The target is an ANTAR domain-containing protein from Micromonospora.

Target sequence: MESGRPIDGAPPRVDCRRVARCLRSMSLFAEGAAAMALALGREDAVSCAVVLSAVLRSAAEVVEGPLRP

Starting nanobody, numbered sequentially rather than by an antibody scheme: DVQLVESGGGLVQPGGSLRLSCAASGFTFSNYLMSWFRQAPGKEREFIGAISPSGASTYYADSEKGRFTISRDNSKNTLYLQMNSLRPEDTAVYYCAAVDLRVTDPSRRKLYWGQGTLVTVSS

Co-folded model of the target and the binder:
Amino acid sequence: MESGRPIDGAPPRVDCRRVARCLRSMSLFAEGAAAMALALGREDAVSCAVVLSAVLRSAAEVVEGPLRP
Amino acid sequence: DVQLVESGGGLVQPGGSLRLSCAASGFTFSNYLMSWFRQAPGKEREFIGAISPSGASTYYADSEKGRFTISRDNSKNTLYLQMNSLRPEDTAVYYCAAVDLRVTDPSRRKLYWGQGTLVTVSS
Repeated sequence: MESGRPIDGAPPRVDCRRVARCLRSMSLFAEGAAAMALALGREDAVSCAVVLSAVLRSAAEVVEGPLRP
Repeated sequence: DVQLVESGGGLVQPGGSLRLSCAASGFTFSNYLMSWFRQAPGKEREFIGAISPSGASTYYADSEKGRFTISRDNSKNTLYLQMNSLRPEDTAVYYCAAVDLRVTDPSRRKLYWGQGTLVTVSS
């Protein structure tokens, strides 16, 4: 009598605010990596971590922009 | 132009405390991860810690746990280092550094240094 369940369950309700929060969390992790690279004296790694953090932050701003007041 | 000017260094007795300041100009201070380093004579530059742009996260070298506190005041464009229980081994030139976290161009400069302030811990 019970029909089979969908393989993935209920479809996700992805909205721009969830995506933006995820991107900001990833950016914060990359920021920590930049601090670690500073601690290790690895200036090349600082540059990589900085670029990654900045890209993720910019992406979060773009994704959230239409939803801000 | 990015400018970082450290101040507050000087002679202090062992066991004493000192607060260093780093005044920043020429950029939007609140976009930068800020950091403190030191270099004792004849030694390599040593990381002390860093603080996120908002001040919400601090990162400390394991060797400096508990004695040093990094803070920032974004309304005054100033980074601080509070140093307590100072020892002769803390004698060094202290540098602030700024990391531009909003630059996405990998060829652009992202790391800037101050000129340093001398801290001497001695009787």

The structures and binding effects below are computed predictions, presumably sensible estimates but never measured.

## Step 1: position 52

Replacing S with D at position 52, in the binder's CDR2, makes predicted binding weaker. The original serine only grazes target E31, and the variant cannot be placed reliably on the target. Putting a carboxylate beside a glutamate suggests charge repulsion, though that is an inference. The starting design remains the parent, the best design so far on which each step builds.

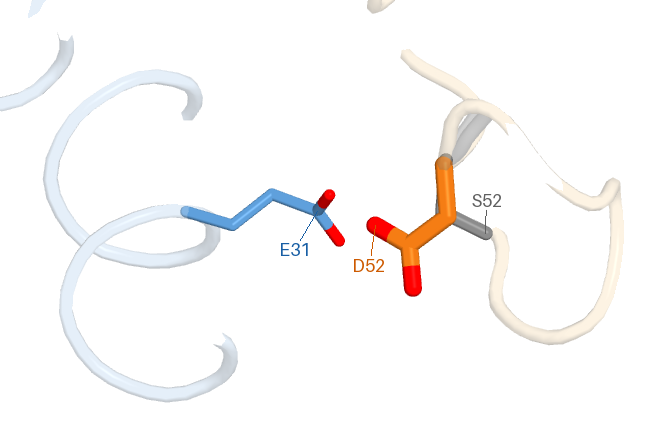
S to D at position 52, overlaid on the parent's pose near target E31, with the old side chain gray, the new one orange and target residues blue. These views use one predicted model apiece and draw its polar contacts as dashes; the text goes by what most predictions agree on, which may be fewer bonds.

## Step 2: positions 35 and 52

S to Y at position 35 (CDR1) comes with S to M at position 52, and predicted binding is again weaker. Binder S35 lightly brushes target L38, as S52 does target E31. The variant has no trustworthy pose. Both new side chains are much larger, so crowding is plausible, but either could be responsible. Neither is kept.

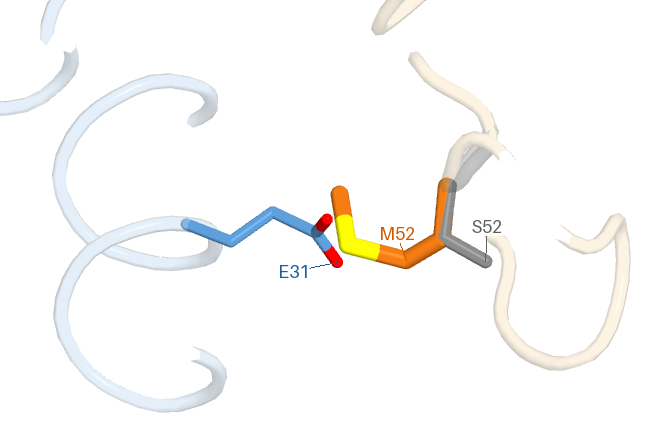
S to M at position 52, overlaid on the parent's pose beside target E31.

## Step 3: positions 59 and 110

With Y to R at position 59 (CDR2) and K to Q at position 110 (CDR3), predicted binding is about the same. Binder Y59 lies against target G32 and A35, whereas R59 reaches target M36. Q110 preserves the lysine's packing on target S47 and V50 and adds a hydrogen bond to S47. Meanwhile, binder F47 and V99 lose contact with target L38. The gains and losses may cancel, and the parent stays.

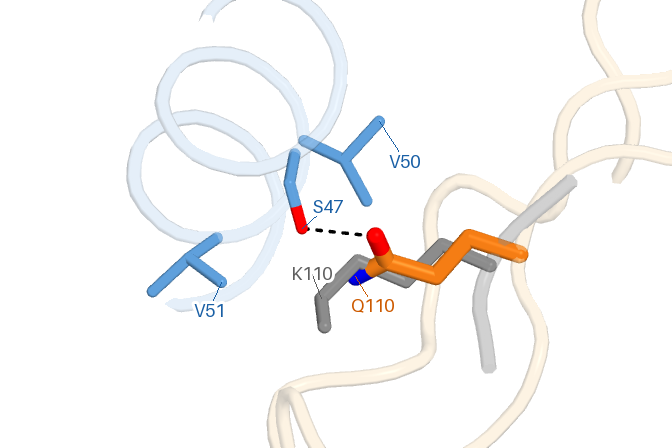
K to Q at position 110, with target S47, V50 and V51.

## Step 4: position 104

T to Y at position 104, in CDR3, leaves predicted binding essentially unchanged. The threonine rests on target A54 and V55, a small nonpolar patch. The tyrosine variant's placement is uncertain, so contacts cannot explain why the ring is tolerated. T104 is retained.

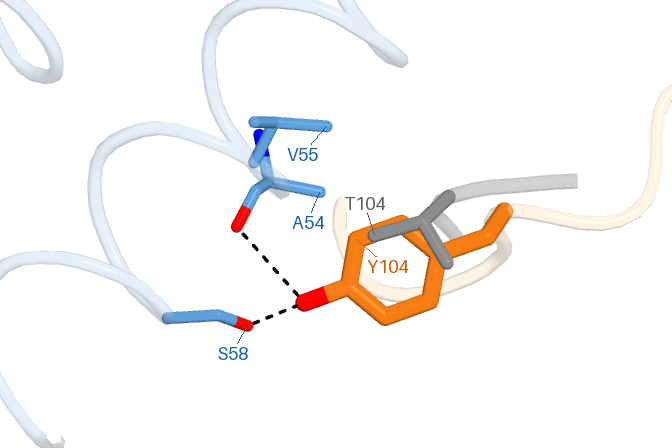
T to Y at position 104, with target A54, V55 and S58.

## Step 5: position 101

Predicted binding weakens with L to F at position 101. This CDR3 leucine packs against target E31 and V50 while its backbone hydrogen-bonds to target R57. No dependable pose emerges with phenylalanine. Since both residues are hydrophobic, the likelier difficulty is shape: a broad, rigid ring may not fit where an aliphatic chain does. The parent is unchanged.

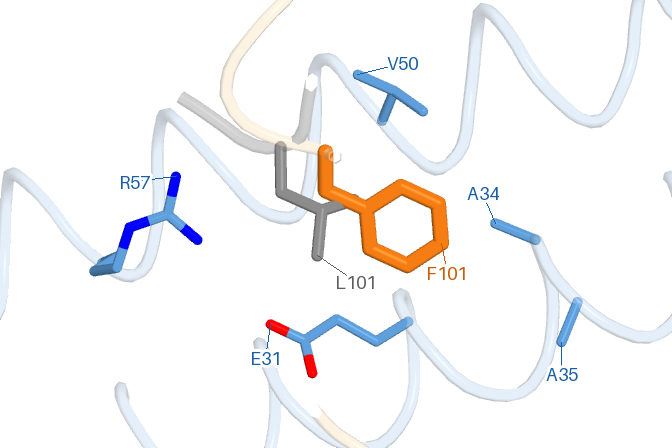
L to F at position 101, among target E31, A34, A35, V50 and R57.

## Step 6: position 111

L to V at position 111, late in CDR3, makes little difference to predicted binding. The leucine touches target L38 and E43. The shorter valine holds only L38, and binder F47 loses its own contact with that residue. Reaching E43 therefore seems dispensable, but trimming offers no advantage, and L111 stays.

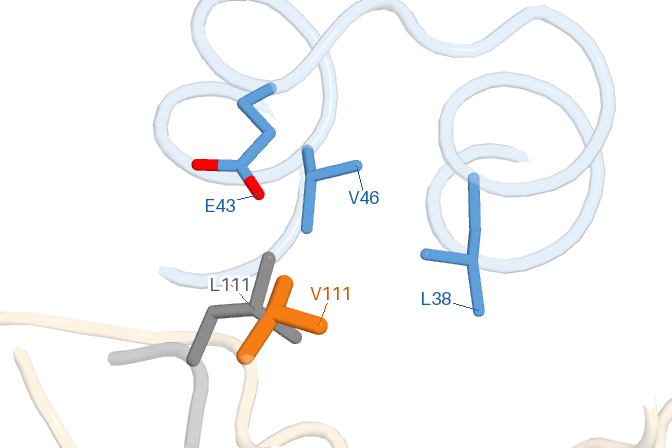
L to V at position 111, with target L38, E43 and V46.

## Step 7: position 111 again

L to F at position 111 gives weaker predicted binding. The parent's leucine sits against target L38 and E43, while the variant's binding geometry is unresolved. With valine tolerated and phenylalanine disfavored, this site appears to accept a smaller aliphatic group more readily than an aromatic ring. The replacement is dropped.

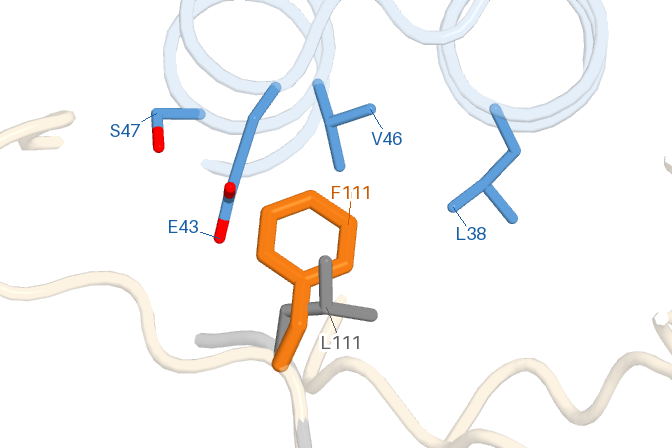
L to F at position 111, overlaid on the parent's pose near target L38, E43, V46 and S47.

## Step 8: positions 103 and 110

Pairing V to L at position 103 with K to W at position 110 leaves predicted binding level with the parent. Binder V103 only skims target V50, V51 and A54, and the longer leucine packs properly on V50 and V51. W110 keeps the lysine's contact with target S47 but gives up V50. Packing seems to be redistributed along CDR3 without a net benefit, and neither replacement is carried forward.

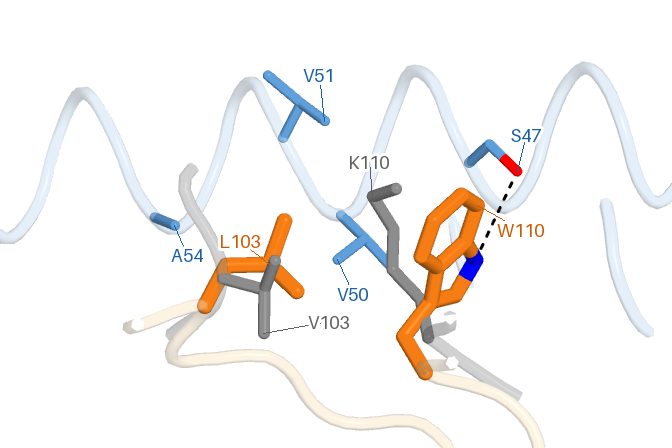
V to L at position 103 and K to W at position 110, with target S47, V50, V51 and A54.

## Step 9: position 53

Predicted binding hardly moves with P to Y at position 53. The CDR2 proline leans on target E31, but the variant is modelled too uncertainly to say what tyrosine does instead. The contacts leave this result unexplained, and the parent keeps P53.

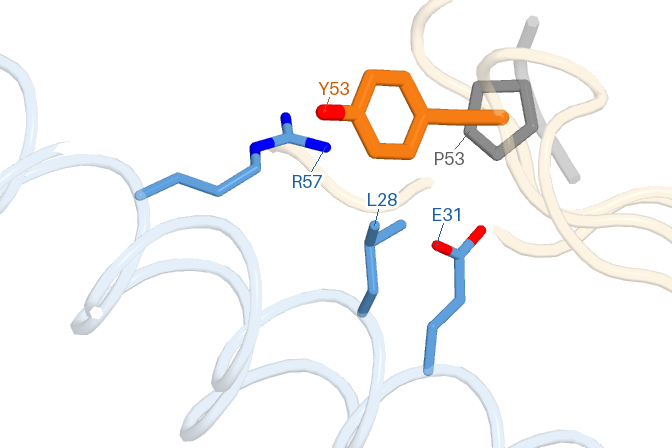
P to Y at position 53, with target L28, E31 and R57.

## Step 10: position 109

R to V at position 109, in CDR3, makes predicted binding stronger. The arginine has no consistent target contact, whereas valine settles against target S47 and V50. The surrounding contacts shift too: binder P106 gains target V51, binder K110 lets go of S47 and V50, and binder V99 loses target L38.

Valine effectively takes over the patch that K110 occupied. A compact hydrophobic group probably suits this valine-rich helical surface better than a long, charged chain. This variant becomes the parent.

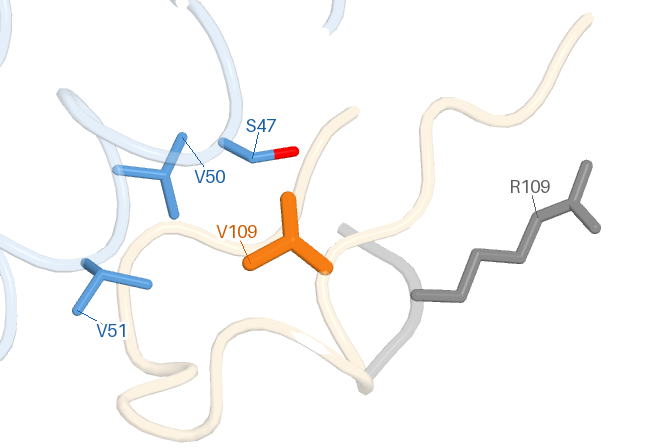
R to V at position 109, with target S47, V50 and V51.

## Step 11: position 109 again

Against the new parent, V to W at position 109 weakens predicted binding. Tryptophan still touches target S47, but trades V50 for E43 and V46. A hydrogen bond that this parent makes between binder Y59 and target E31 also disappears. The large ring may be unable to sit where valine does, and its wider reach apparently fails to compensate. V109 stays.

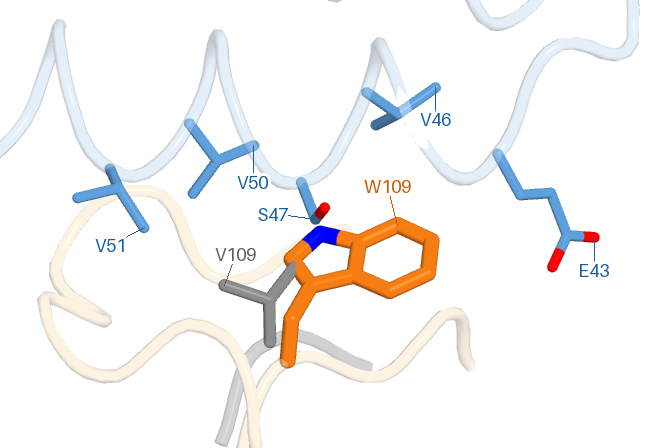
V to W at position 109, with target E43, V46, S47, V50 and V51.

## Step 12: positions 100 and 101

D to N at position 100 and L to M at position 101 together make predicted binding much stronger. Their own contacts change surprisingly little. N100 just grazes target V50, as the aspartate does, and M101 keeps the packing on target E31 and V50 and the backbone hydrogen bond to target R57. Relative to the parent, binder P53 gains packing on E31 and binder R102 on R57, while binder Y59 loses its hydrogen bond to E31.

Removing a negative charge near a nonpolar surface could help, as could methionine's flexible, unbranched chain. Neither replacement is tested alone, and the contacts do not fully explain so large an effect. Both enter the parent.

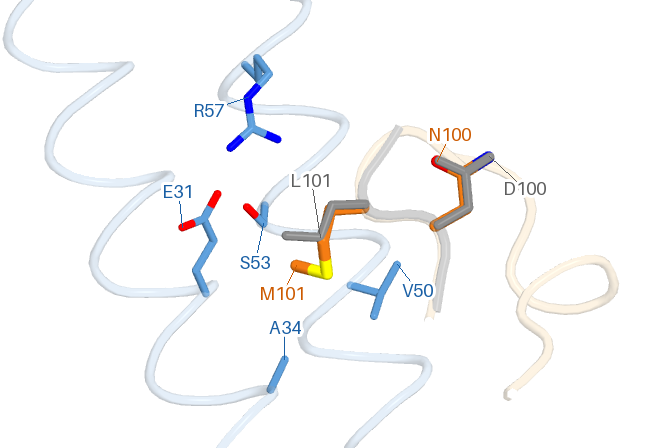
D to N at position 100 and L to M at position 101, with target E31, A34, V50, S53 and R57.

## Step 13: positions 33 and 109

Combining L to H at position 33 (CDR1) with V to Y at position 109 makes predicted binding far weaker. In the parent, L33 sits at the edge of contact with target E31, A35 and L38, and V109 packs on target S47 and V50. The variant has no reliable pose. Tyrosine may share tryptophan's size problem, but a polar histidine near A35 and L38 could also contribute. Both are discarded.

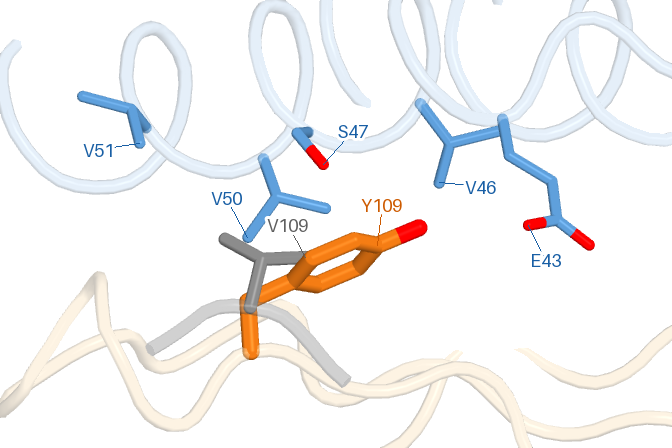
V to Y at position 109, with target E43, V46, S47, V50 and V51.

## Step 14: position 59

After Y to H at position 59, predicted binding is much as before. Tyrosine covers target G32 and A35, while the smaller histidine touches only A35, and binder L33 now packs on A35 as well. This part of the interface seems accommodating about ring size. The parent keeps Y59.

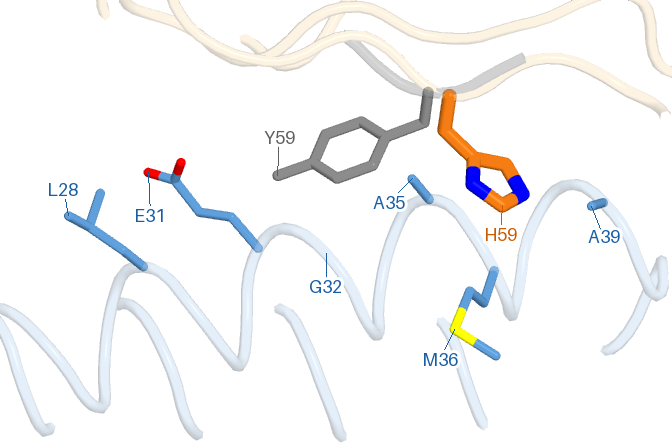
Y to H at position 59, with target residues including E31, G32, A35 and M36.

## Step 15: positions 101 and 106

M to N at position 101, together with P to L at position 106, yields weaker predicted binding. N101 forms a hydrogen bond to target E31 but loses methionine's packing on target E31 and V50, along with the backbone bond to target R57. Binder P53 also loses E31.

Elsewhere the contacts expand. L106 adds target S47 and C48 to the proline's V51 contact, binder V99 gains target V46, and binder L111 gains target E43. Lost hydrophobic packing at 101 may outweigh all this, although removing proline could also loosen CDR3. The parent stands.

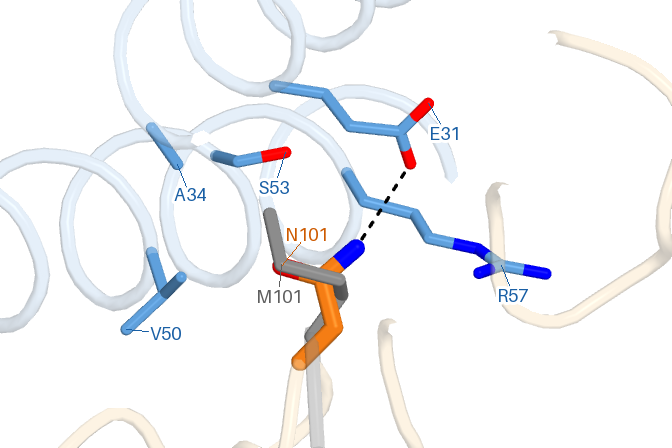
M to N at position 101, with target E31, A34, V50, S53 and R57.

## Step 16: positions 50 and 52

With A to M at position 50 and S to T at position 52, predicted binding weakens sharply. These small CDR2 residues make only glancing contact in the parent, binder A50 with target A35 and binder S52 with target E31. The variant cannot be positioned with confidence. Every variant that enlarges position 52 has fared worse, which suggests limited room, but the methionine could account for this loss too. Neither replacement is kept.

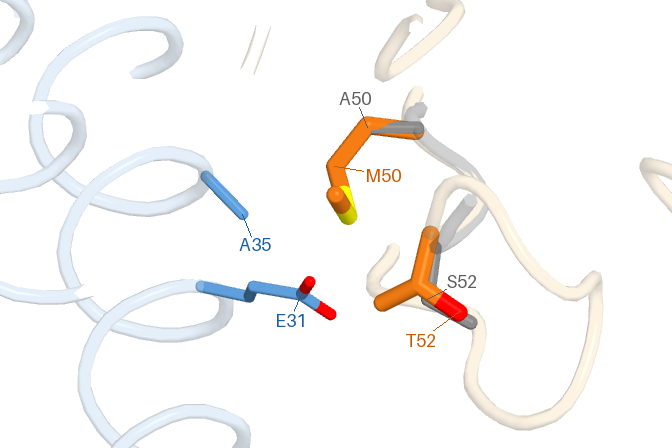
A to M at position 50 and S to T at position 52, with target E31 and A35.

## Step 17: position 99

V to L at position 99, near the start of CDR3, strengthens predicted binding. In the parent, the valine packs on target V50. Leucine holds that contact and extends to target V46, although framework residue F37 of the binder loses target L38. V46 and V50 lie about a helical turn apart, and the extra carbon plausibly lets leucine span them. L99 joins the parent.

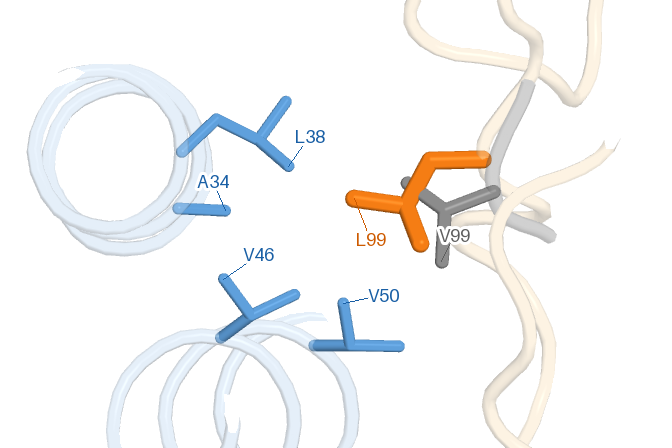
V to L at position 99, with target A34, L38, V46 and V50.

## Step 18: position 104 again

Tried in the current parent, T to Y at position 104 again leaves predicted binding about the same. Tyrosine preserves the packing on target A54 and V55, and both packs against and hydrogen-bonds to target S58. However, binder M101 loses target A34. That loss may offset the gain, or the new hydrogen bond may be worth little in competition with water. T104 remains.

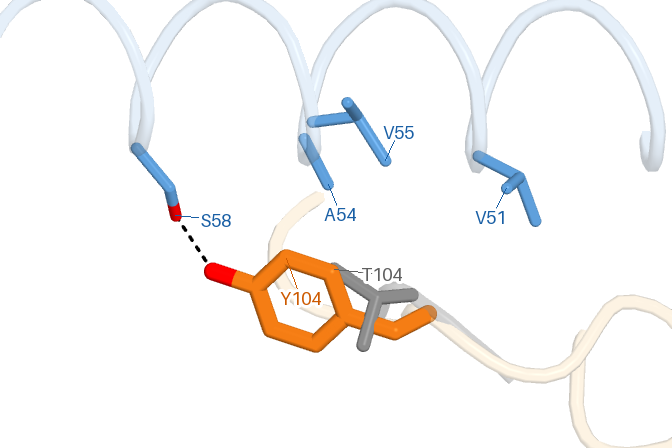
T to Y at position 104, beside target V51, A54, V55 and S58.

## Step 19: positions 99 and 106

L to W at position 99 plus P to V at position 106 makes predicted binding much weaker. The parent's L99 spans target V46 and V50 and its P106 rests on target V51, but the variant finds no convincing pose. Tryptophan may overfill the space that suits leucine, and losing proline may alter the loop. The two effects cannot be separated, and both replacements are rejected.

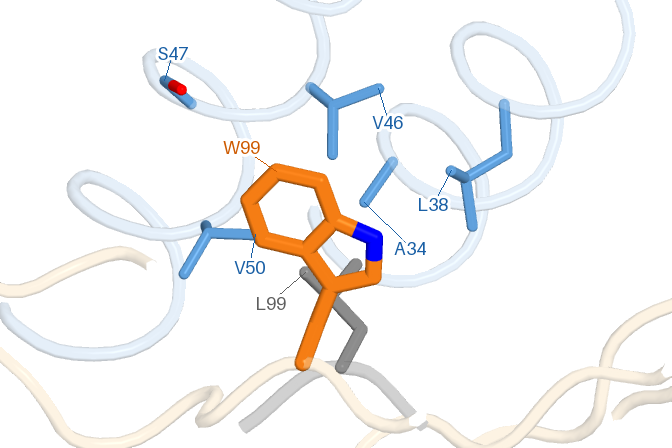
L to W at position 99, with target A34, L38, V46, S47 and V50.

## What this target wants

The best design is the parent from step 17, with far stronger predicted binding than the start. It carries V to L at position 99, D to N at position 100, L to M at position 101 and R to V at position 109.

Final sequence: DVQLVESGGGLVQPGGSLRLSCAASGFTFSNYLMSWFRQAPGKEREFIGAISPSGASTYYADSEKGRFTISRDNSKNTLYLQMNSLRPEDTAVYYCAALNMRVTDPSRVKLYWGQGTLVTVSS

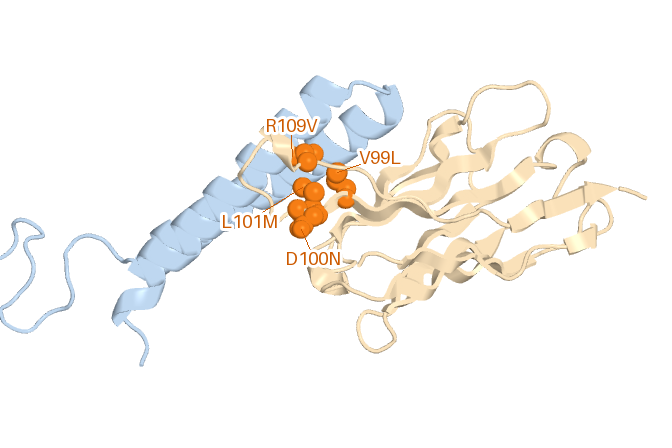
The whole final complex, with the target pale blue, the binder pale orange and side chains that differ from the start as orange spheres.

The predictions favor moderately sized, nonaromatic hydrophobic side chains in CDR3, gathered around target V50. Binder L99 covers target V46 and V50, M101 meets target E31, A34 and V50, and V109 sits on target S47 and V50. Neutral N100 is favored alongside M101, with their separate contributions unknown.

Around this center, binder P106 and T104 cover target V51, A54 and V55, while binder L33, F47, P53, Y59 and L111 line the target helix from E31 to A39. Binder R102 forms a salt bridge with target E61 and packs on target R57 despite their like charges. Positions 59 and 104 appear tolerant, with no predicted gain from the alternatives tried.

The predictions argue against aromatic rings at binder positions 101, 109 and 111, and against aspartate at 52. Paired replacements add more tentative cautions: avoid tryptophan at 99, polar residues at 33 or 101, larger side chains at 35, 50 or 52, and the loss of proline at 106. On this largely nonpolar helical surface, a close fit appears to matter more than extra bulk or an added hydrogen bond.